# Binding ATPase P with a nanobody: a residue-by-residue walk through the interface

The target is ATPase P from Spirochaetales; the stretch used here may be one domain of it.

Target sequence: MVVSYSEGRIRLRFRELRNPLAAAAAEARIRAVQGVTKVAVKVLTGSILIEFDPEVLPLKKLIELGKKELGVLGLSIDIPGLPQD

Starting nanobody, numbered straight along the chain: EVQLVESGGGLVQPGGSLRLSCAASGRTSSILIMAWFRQAPGQEREFVAGIIVIDSLLLYADSVRGRFTNSRDNSKNTLYLQMNSLRAEDTAVYYCAAYVQIRLGDDNDRDSRVYWGQGTLVTVSS

Predicted starting complex, target first:
């Protein structure tokens, strides 16, 4: 679920991120994606903040890579209404 | 179900080393991530180090990077934490954790689970 979105910055919420181990793994996997400049997970709320350089990593590509990286951890990304290219 | 048993804790002087072990048993083929957390008196449990099983990606908290090394025995479902250059602030109960994906015949039963060990005490003191 998208909590907030602006250019180069998106916050998402997954109930599985209220698990500190899943949170640590998600943070590490997303931080490794080229173009991501900041990742912060709030375990209490299950939210992940991702800041990224849109010139290196367009939002559409971030969503595609994020689905792959978080899918390994059992996290499903369904983001209705998110702007596309 | 997954069971985790930690061992290797003890008393050590600053600058010393310890090696912790976490043996996993039960439905270990479903483990996606194995990790160490620690909790000092009066503090929240904090992440220390982890390994993502499928691609062996190693994760470290900044406070231990370069001093601790996480590794896993491919054949034994055993996670190791080599702790070097220990400091007083590393004193804590260290917990092993395993994040698993439970697969049943229903997508609703694919919820992720975390299992915790009982903890092993590490004391760094002169």
């Amino acid at each position: 679920m998208v909590v907030s979105y602006s250019e180069g910055r998106i916050r998402l919420r997954f109930r599985e991120l209220r698990n500190p181990l899943a949170a640590a793994a998600a943070e590490a996997r997303i931080r490794a994606v080229q173009g991501v400049t900041k990742v912060a997970v709030k375990v209490l709320t299950g939210s992940i903040l991702i800041e990224f350089d849109p010139e290196v990593l367009p939002l559409k590509k971030l969503i595609e890579l994020g689905k792959k990286e978080l899918g390994v951890l059992g996290l499903s990304i369904d983001i209705p209404g998110l702007p596309q290219d | 179900e997954v069971q985790l048993v930690e061992s290797g804790g003890g008393l050590v002087q600053p600058g010393g080393s310890l090696r912790l072990s976490c043996a996993a048993s039960g439905r270990t083929s479903s483990i996606l991530i194995m990790a160490w957390f620690r909790q000092a008196p009066g503090q929240e449990r904090e992440f220390v180090a982890g390994i993502i099983v499928i691609d062996s990606l190693l994760l470290y908290a900044d406070s231990v990077r370069g001093r601790f090394t996480n590794s896993r025995d491919n054949s034994k479902n055993t996670l190791y934490l080599q702790m070097n250059s220990l400091r007083a602030e590393d004193t804590a109960v260290y917990y092993c954790a395993a994040y698993v994906q439970i697969r049943l015949g229903d997508d609703n039963d694919r919820d992720s689970r975390v299992y915790w060990g009982q903890g092993t005490l590490v004391t760094v003191s002169s």

Whether an edit strengthens, weakens or preserves binding was judged by computation, and the structures are computed too; nothing here was measured.

## CDR1 position 32, CDR3 position 114 and CDR1 position 33

Start with L32I, in CDR1. In this model, L32I renders the binder no more or less sticky toward the target. The starting design is our first parent, and its predicted placement on the target is too uncertain to say what Leu32 touches. The same goes for Ile32. The swap is mild anyway: both side chains are oily and equal in size, differing only in where they branch. The parent stays as it is.

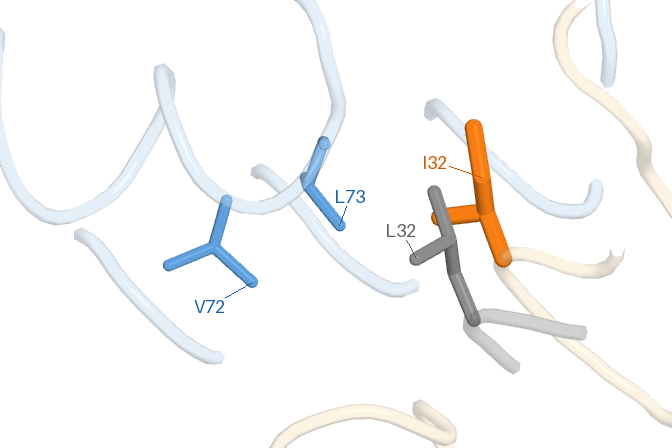
L32I in close-up, with the old side chain in gray, the new one in orange and target residues Val72 and Leu73 in blue. Here and below, any dashes link polar atoms that lie close in one sampled model; only those that persist from model to model count as bonds in the text.

Next is V114H, late in CDR3. If we introduce V114H, what we should see, according to the prediction, is steady binding. This one trades a small oily side chain for a polar ring, a much bigger chemical change than the last. With no reliable pose before or after, the contacts can't tell us why it makes no difference. The parent is unchanged.

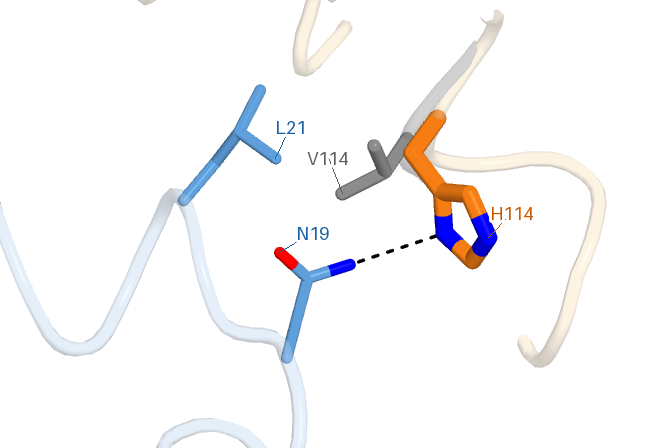
V114H in close-up, with target residues Asn19 and Leu21.

Now I33A, back in CDR1. With I33A in place, binding to the target is predicted to be weaker than for the parent. Alanine keeps only a stub of isoleucine's oily side chain, so lost greasy surface may be the cause. That is a guess, since neither version has a dependable pose. Ile33 stays in the parent.

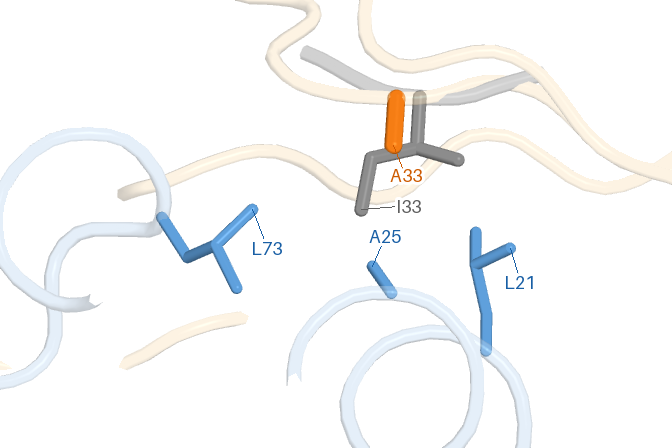
I33A in close-up, with target residues Leu21, Ala25 and Leu73.

## CDR2 positions 57 and 59, with CDR1 and CDR3 alongside

Two edits come together here, both in CDR2: L57F + L59F. All told, the L57F + L59F variant is predicted to bind the target far more strongly. The pose is now clear enough to read. Binder Phe57 lies against target Ala28 and Arg29, while binder Phe59 covers target Ala24, Ala25 and Ala28. A likely reason is that broad, flat aromatic rings suit a helix surface lined with small alanines. The pair can't tell us how much each Phe contributes. Both are carried forward, and this is the new parent.

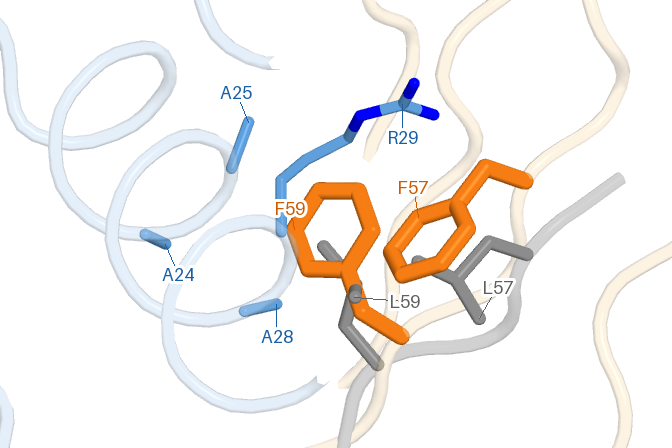
L57F and L59F in close-up, with target residues Ala24, Ala25, Ala28 and Arg29.

L32I gets another try, this time on a parent with a readable pose. The L32I variant is predicted to bind the target about as well as the parent. Binder Leu32 rests on target Leu73, and Ile32 does the same. Keeping an oily side chain of equal size probably explains the tie. The parent keeps Leu32.

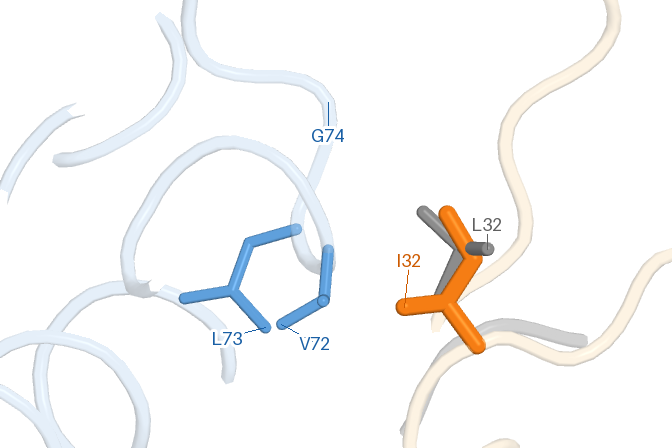
L32I on the newer parent, with target residues Val72, Leu73 and Gly74.

The next mutant is F59L + R110K, pairing CDR2 with CDR3. In this model, F59L + R110K renders the binder less sticky toward the target. Binder Leu59 keeps target Ala25 but gives up Ala24 and Ala28. At position 110, Arg hydrogen-bonds to the backbone of target Gly74, whereas Lys bonds to target Ser76 instead. Binder Phe47 gains target Leu21, but binder Ile33 loses Ala25 and binder Ala97 loses Leu21. From this mutant alone, we can't say which edit does the harm. The parent stands.

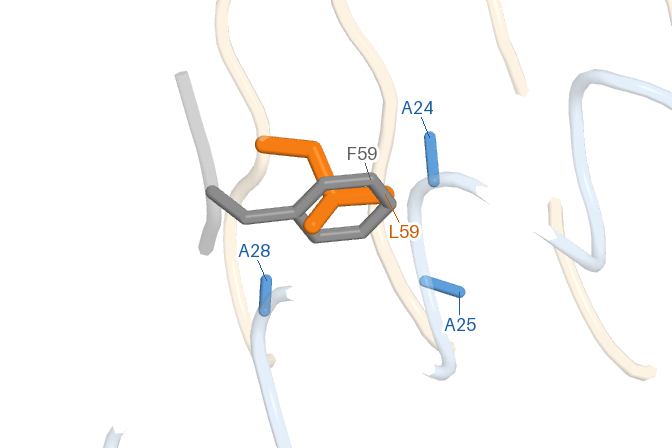
The F59L edit of this double mutant, with target residues Ala24, Ala25 and Ala28.

Here is F59L by itself. If we introduce F59L, what we should see is looser binding, again as a prediction. Leu59 shrinks to a contact with target Ala25, just as it did in the double mutant. Around it, binder Phe37 loses target Pro20, and binder Phe47 moves from target Ala24 to Leu21. So leucine at 59 is costly without any help from position 110, plausibly because it is smaller than phenylalanine and covers less of the helix. Phe59 stays.

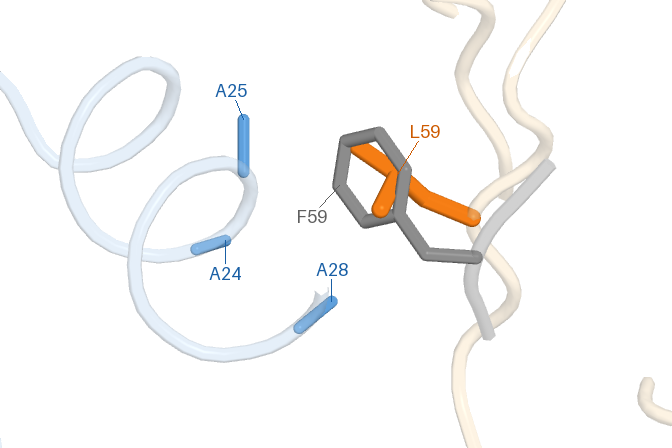
F59L alone in close-up, with target residues Ala24, Ala25 and Ala28.

## CDR2 position 52 and the loops around it

I52V trims one carbon from a CDR2 side chain. With I52V in place, binding to the target is predicted to be stronger than for the parent. Oddly, the contacts shrink: binder Ile52 touches target Ala25 and Leu73, while Val52 touches only Leu73. The contact picture therefore doesn't explain the gain. One possibility is that the slimmer side chain simply fits better. Val52 is carried forward in a new parent.

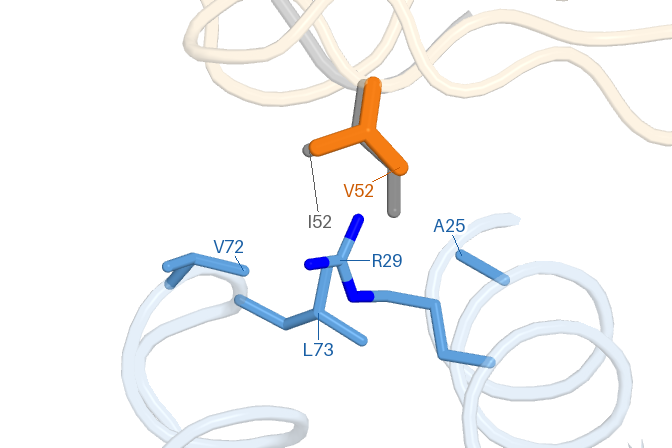
I52V in close-up, with target residues Ala25, Arg29, Val72 and Leu73.

Next comes I33A + F59L, joining CDR1 and CDR2. All told, the I33A + F59L variant is predicted to bind the target far more weakly. Binder Ile33 reaches target Leu21, Ala25 and Leu73; Ala33 keeps only Leu21. Leu59 again holds just target Ala25. Binder Tyr99 gains target Leu73, including a hydrogen bond to its backbone, but binder Ala97, Val114 and Trp116 all lose target Leu21. F59L is harmful by itself on the earlier parent, so it is a suspect, but this mutant can't divide the blame. Neither edit is kept.

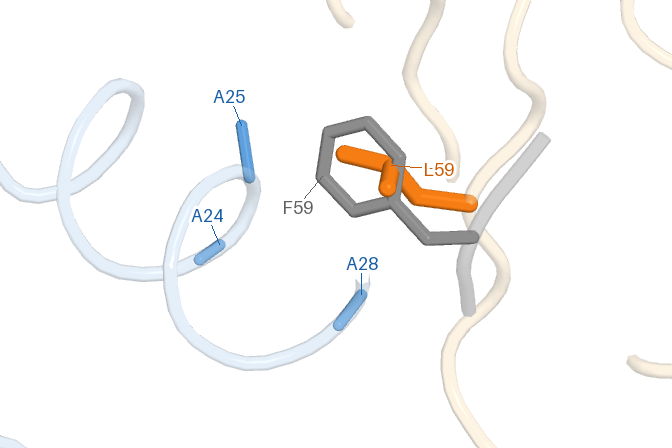
The F59L edit of this double mutant, with target residues Ala24, Ala25 and Ala28.

L32K puts a positive charge in CDR1. The L32K variant is predicted to bind the target about as well as the parent. Binder Leu32 touches target Leu73, and Lys32 has no lasting contact with the target at all. Binder Ile54 also loses target Val72. That nothing is lost overall suggests position 32 contributes little, which matches the two L32I results. The parent keeps Leu32.

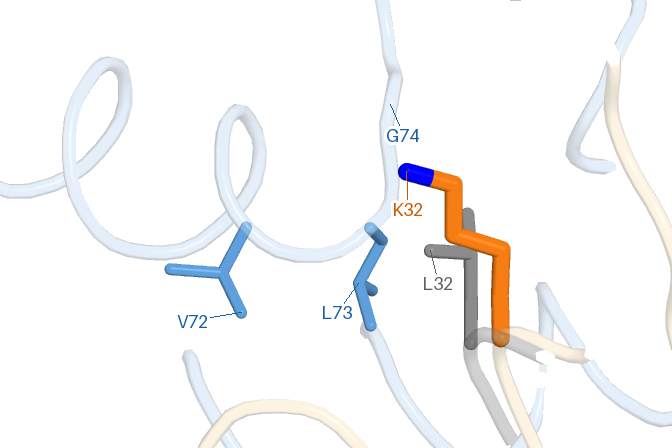
L32K in close-up, with target residues Val72, Leu73 and Gly74.

D106G removes a negative charge from CDR3. In this model, D106G renders the binder no more or less sticky toward the target. Neither Asp106 nor Gly106 makes a lasting contact with the target, so the likely reading is that this residue sits outside the working interface. The parent is unchanged.

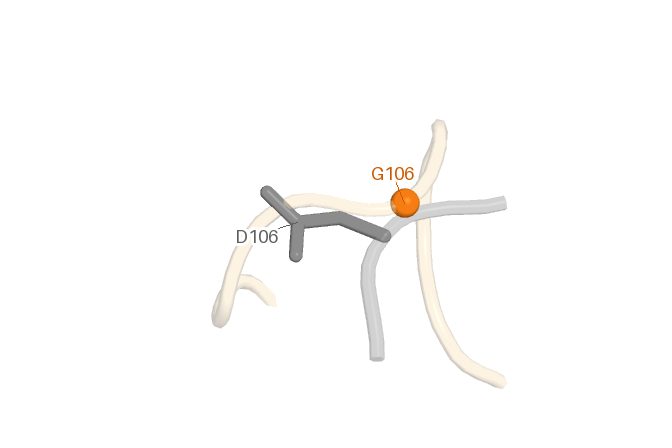
D106G in close-up, where no target residue is close enough to be drawn.

## CDR2 positions 57, 52, 59 and 55, and CDR3 position 97

F57V + A97Y makes one CDR2 side chain smaller and one CDR3 side chain larger. If we introduce F57V + A97Y, what we should see is much looser binding, by prediction. In the parent, binder Phe57 covers target Ala28 and Arg29, and binder Ala97 touches target Leu21. The mutant has no trustworthy pose, so its new contacts can't be read. Losing the aromatic ring or crowding in a bulky tyrosine could each be to blame. The parent stands.

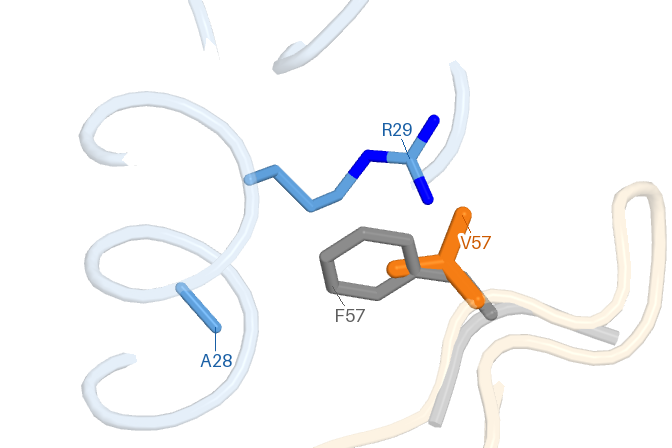
The F57V edit of this double mutant, with target residues Ala28 and Arg29.

V52L returns to position 52. With V52L in place, binding to the target is predicted to be weaker than for the parent. Yet binder Leu52 touches more than Val52 does, adding target Arg29 and Val72 to Leu73. Extra contacts clearly don't guarantee a gain. Perhaps the longer side chain fits less comfortably, which would agree with valine beating isoleucine here. Val52 stays.

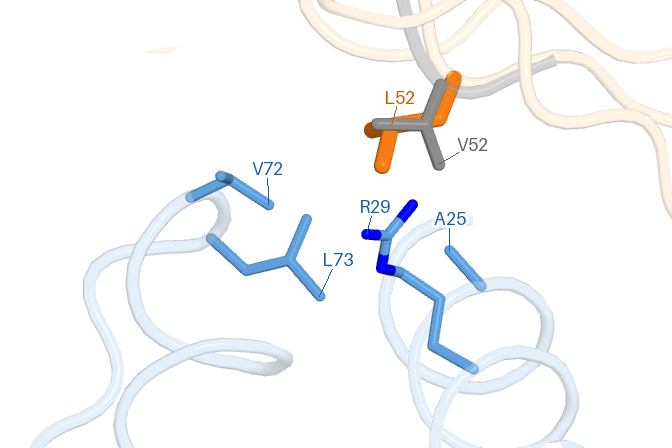
V52L in close-up, with target residues Ala25, Arg29, Val72 and Leu73.

F59I tries a branched oily side chain at 59. All told, the F59I variant is predicted to bind the target more weakly. Binder Ile59 keeps target Ala25 and Ala28 but drops Ala24, and binder Trp116 loses target Leu21. As with leucine, the smaller, non-aromatic side chain probably covers too little. Phe59 stays.

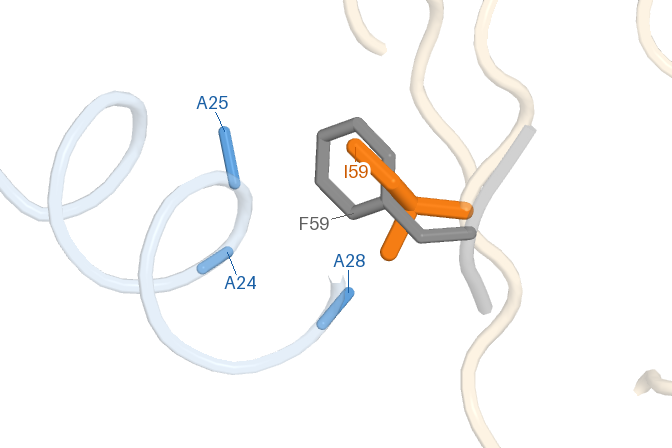
F59I in close-up, with target residues Ala24, Ala25 and Ala28.

F59M offers a long, flexible side chain instead. The F59M variant is predicted to bind the target far worse than the parent. Binder Met59 keeps target Ala25 and Ala28 and loses Ala24, the same pattern as Ile59. The missing ring may matter, but these contacts don't explain why methionine fares so badly. Phe59 stays again.

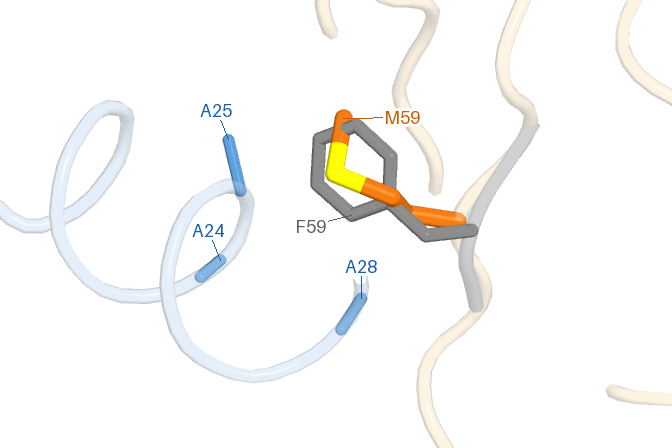
F59M in close-up, with target residues Ala24, Ala25 and Ala28.

D55Q + F59W changes two CDR2 residues together. In this model, D55Q + F59W renders the binder far less sticky toward the target. In the parent, binder Asp55 forms a salt bridge with target Arg29, and neutral glutamine cannot replace that charge pairing. Phe59 also gives way to a larger ring system, and the pose is no longer reliable. Either edit, or both, could be responsible. The parent keeps Asp55 and Phe59.

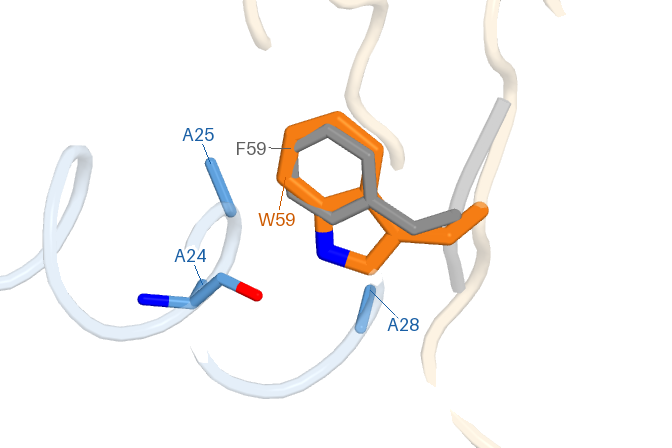
The F59W edit of this double mutant, with target residues Ala24, Ala25 and Ala28.

## CDR1 position 33 and CDR2 position 52

I33A is now tested alone on the parent with Phe57, Phe59 and Val52. If we introduce I33A, what we should see is tighter binding, as predicted. Binder Ala33 gives up target Ala25 and Leu73 and only grazes Leu21. Binder Ala97, Val114 and Trp116 lose Leu21 too. In return, binder Tyr99 settles against target Leu73 and hydrogen-bonds to its backbone. Perhaps the smaller Ala33 makes room for that tyrosine. The same edit is predicted to hurt the starting design, so its value depends on context. Ala33 joins the parent.

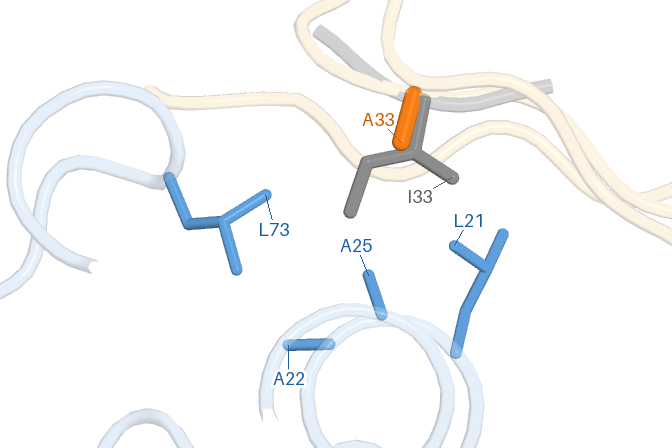
I33A in close-up, with target residues Leu21, Ala22, Ala25 and Leu73.

V52R places a long, charged side chain at position 52. With V52R in place, binding to the target is predicted to be far weaker than for the parent. Binder Val52 touches target Leu73, an oily partner that a positive charge suits poorly, which is the probable reason. The mutant's own pose is too uncertain to show where Arg52 goes. Val52 stays.

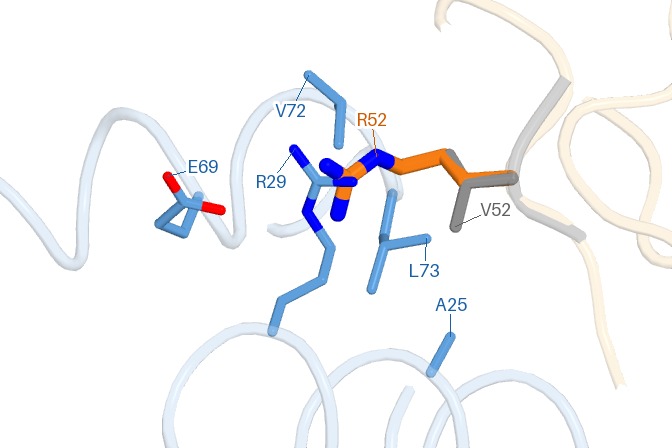
V52R laid onto the earlier design's pose, with target residues Ala25, Arg29, Glu69, Val72 and Leu73.

## The resulting interface

The best design overall is the last parent, carrying I33A + I52V + L57F + L59F. It is predicted to bind far better than the starting nanobody, with a confident modelled interface.

Final sequence: EVQLVESGGGLVQPGGSLRLSCAASGRTSSILAMAWFRQAPGQEREFVAGIVVIDSFLFYADSVRGRFTNSRDNSKNTLYLQMNSLRAEDTAVYYCAAYVQIRLGDDNDRDSRVYWGQGTLVTVSS

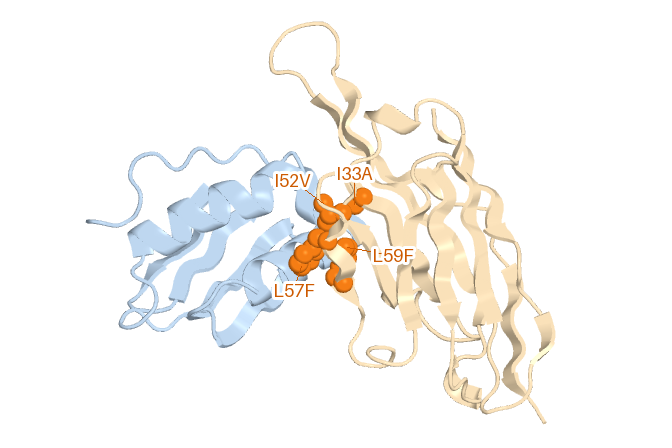
The whole final complex, with the target in pale blue, the binder in pale orange and the side chains that differ from the start as orange spheres.

## What this target wants from a binder

The predictions favor an oily, aromatic CDR2 against the target's alanine-rich helix. Position 59 is the clearest case: Phe covers target Ala24, Ala25 and Ala28, while Leu, Ile and Met each do worse alone. Trp was tried only alongside D55Q, so it remains unsettled. Phe57 looks useful against target Ala28 and Arg29, but it was never tested apart from other edits.

Position 52 favors a compact oily side chain facing target Leu73. Val beats Ile, Leu falls behind Val, and charged Arg is the one to avoid. At position 33, small Ala is favored once the aromatic CDR2 is in place, with Tyr99 then meeting target Leu73. Keeping Asp55 opposite target Arg29 makes chemical sense, though its salt bridge was never tested in isolation.

Positions 32 and 106 look tolerant, so they are poor places to seek large gains. Above all, don't judge an edit by how much it touches: V52L adds contacts and is predicted to lose, while I52V sheds one and is predicted to win.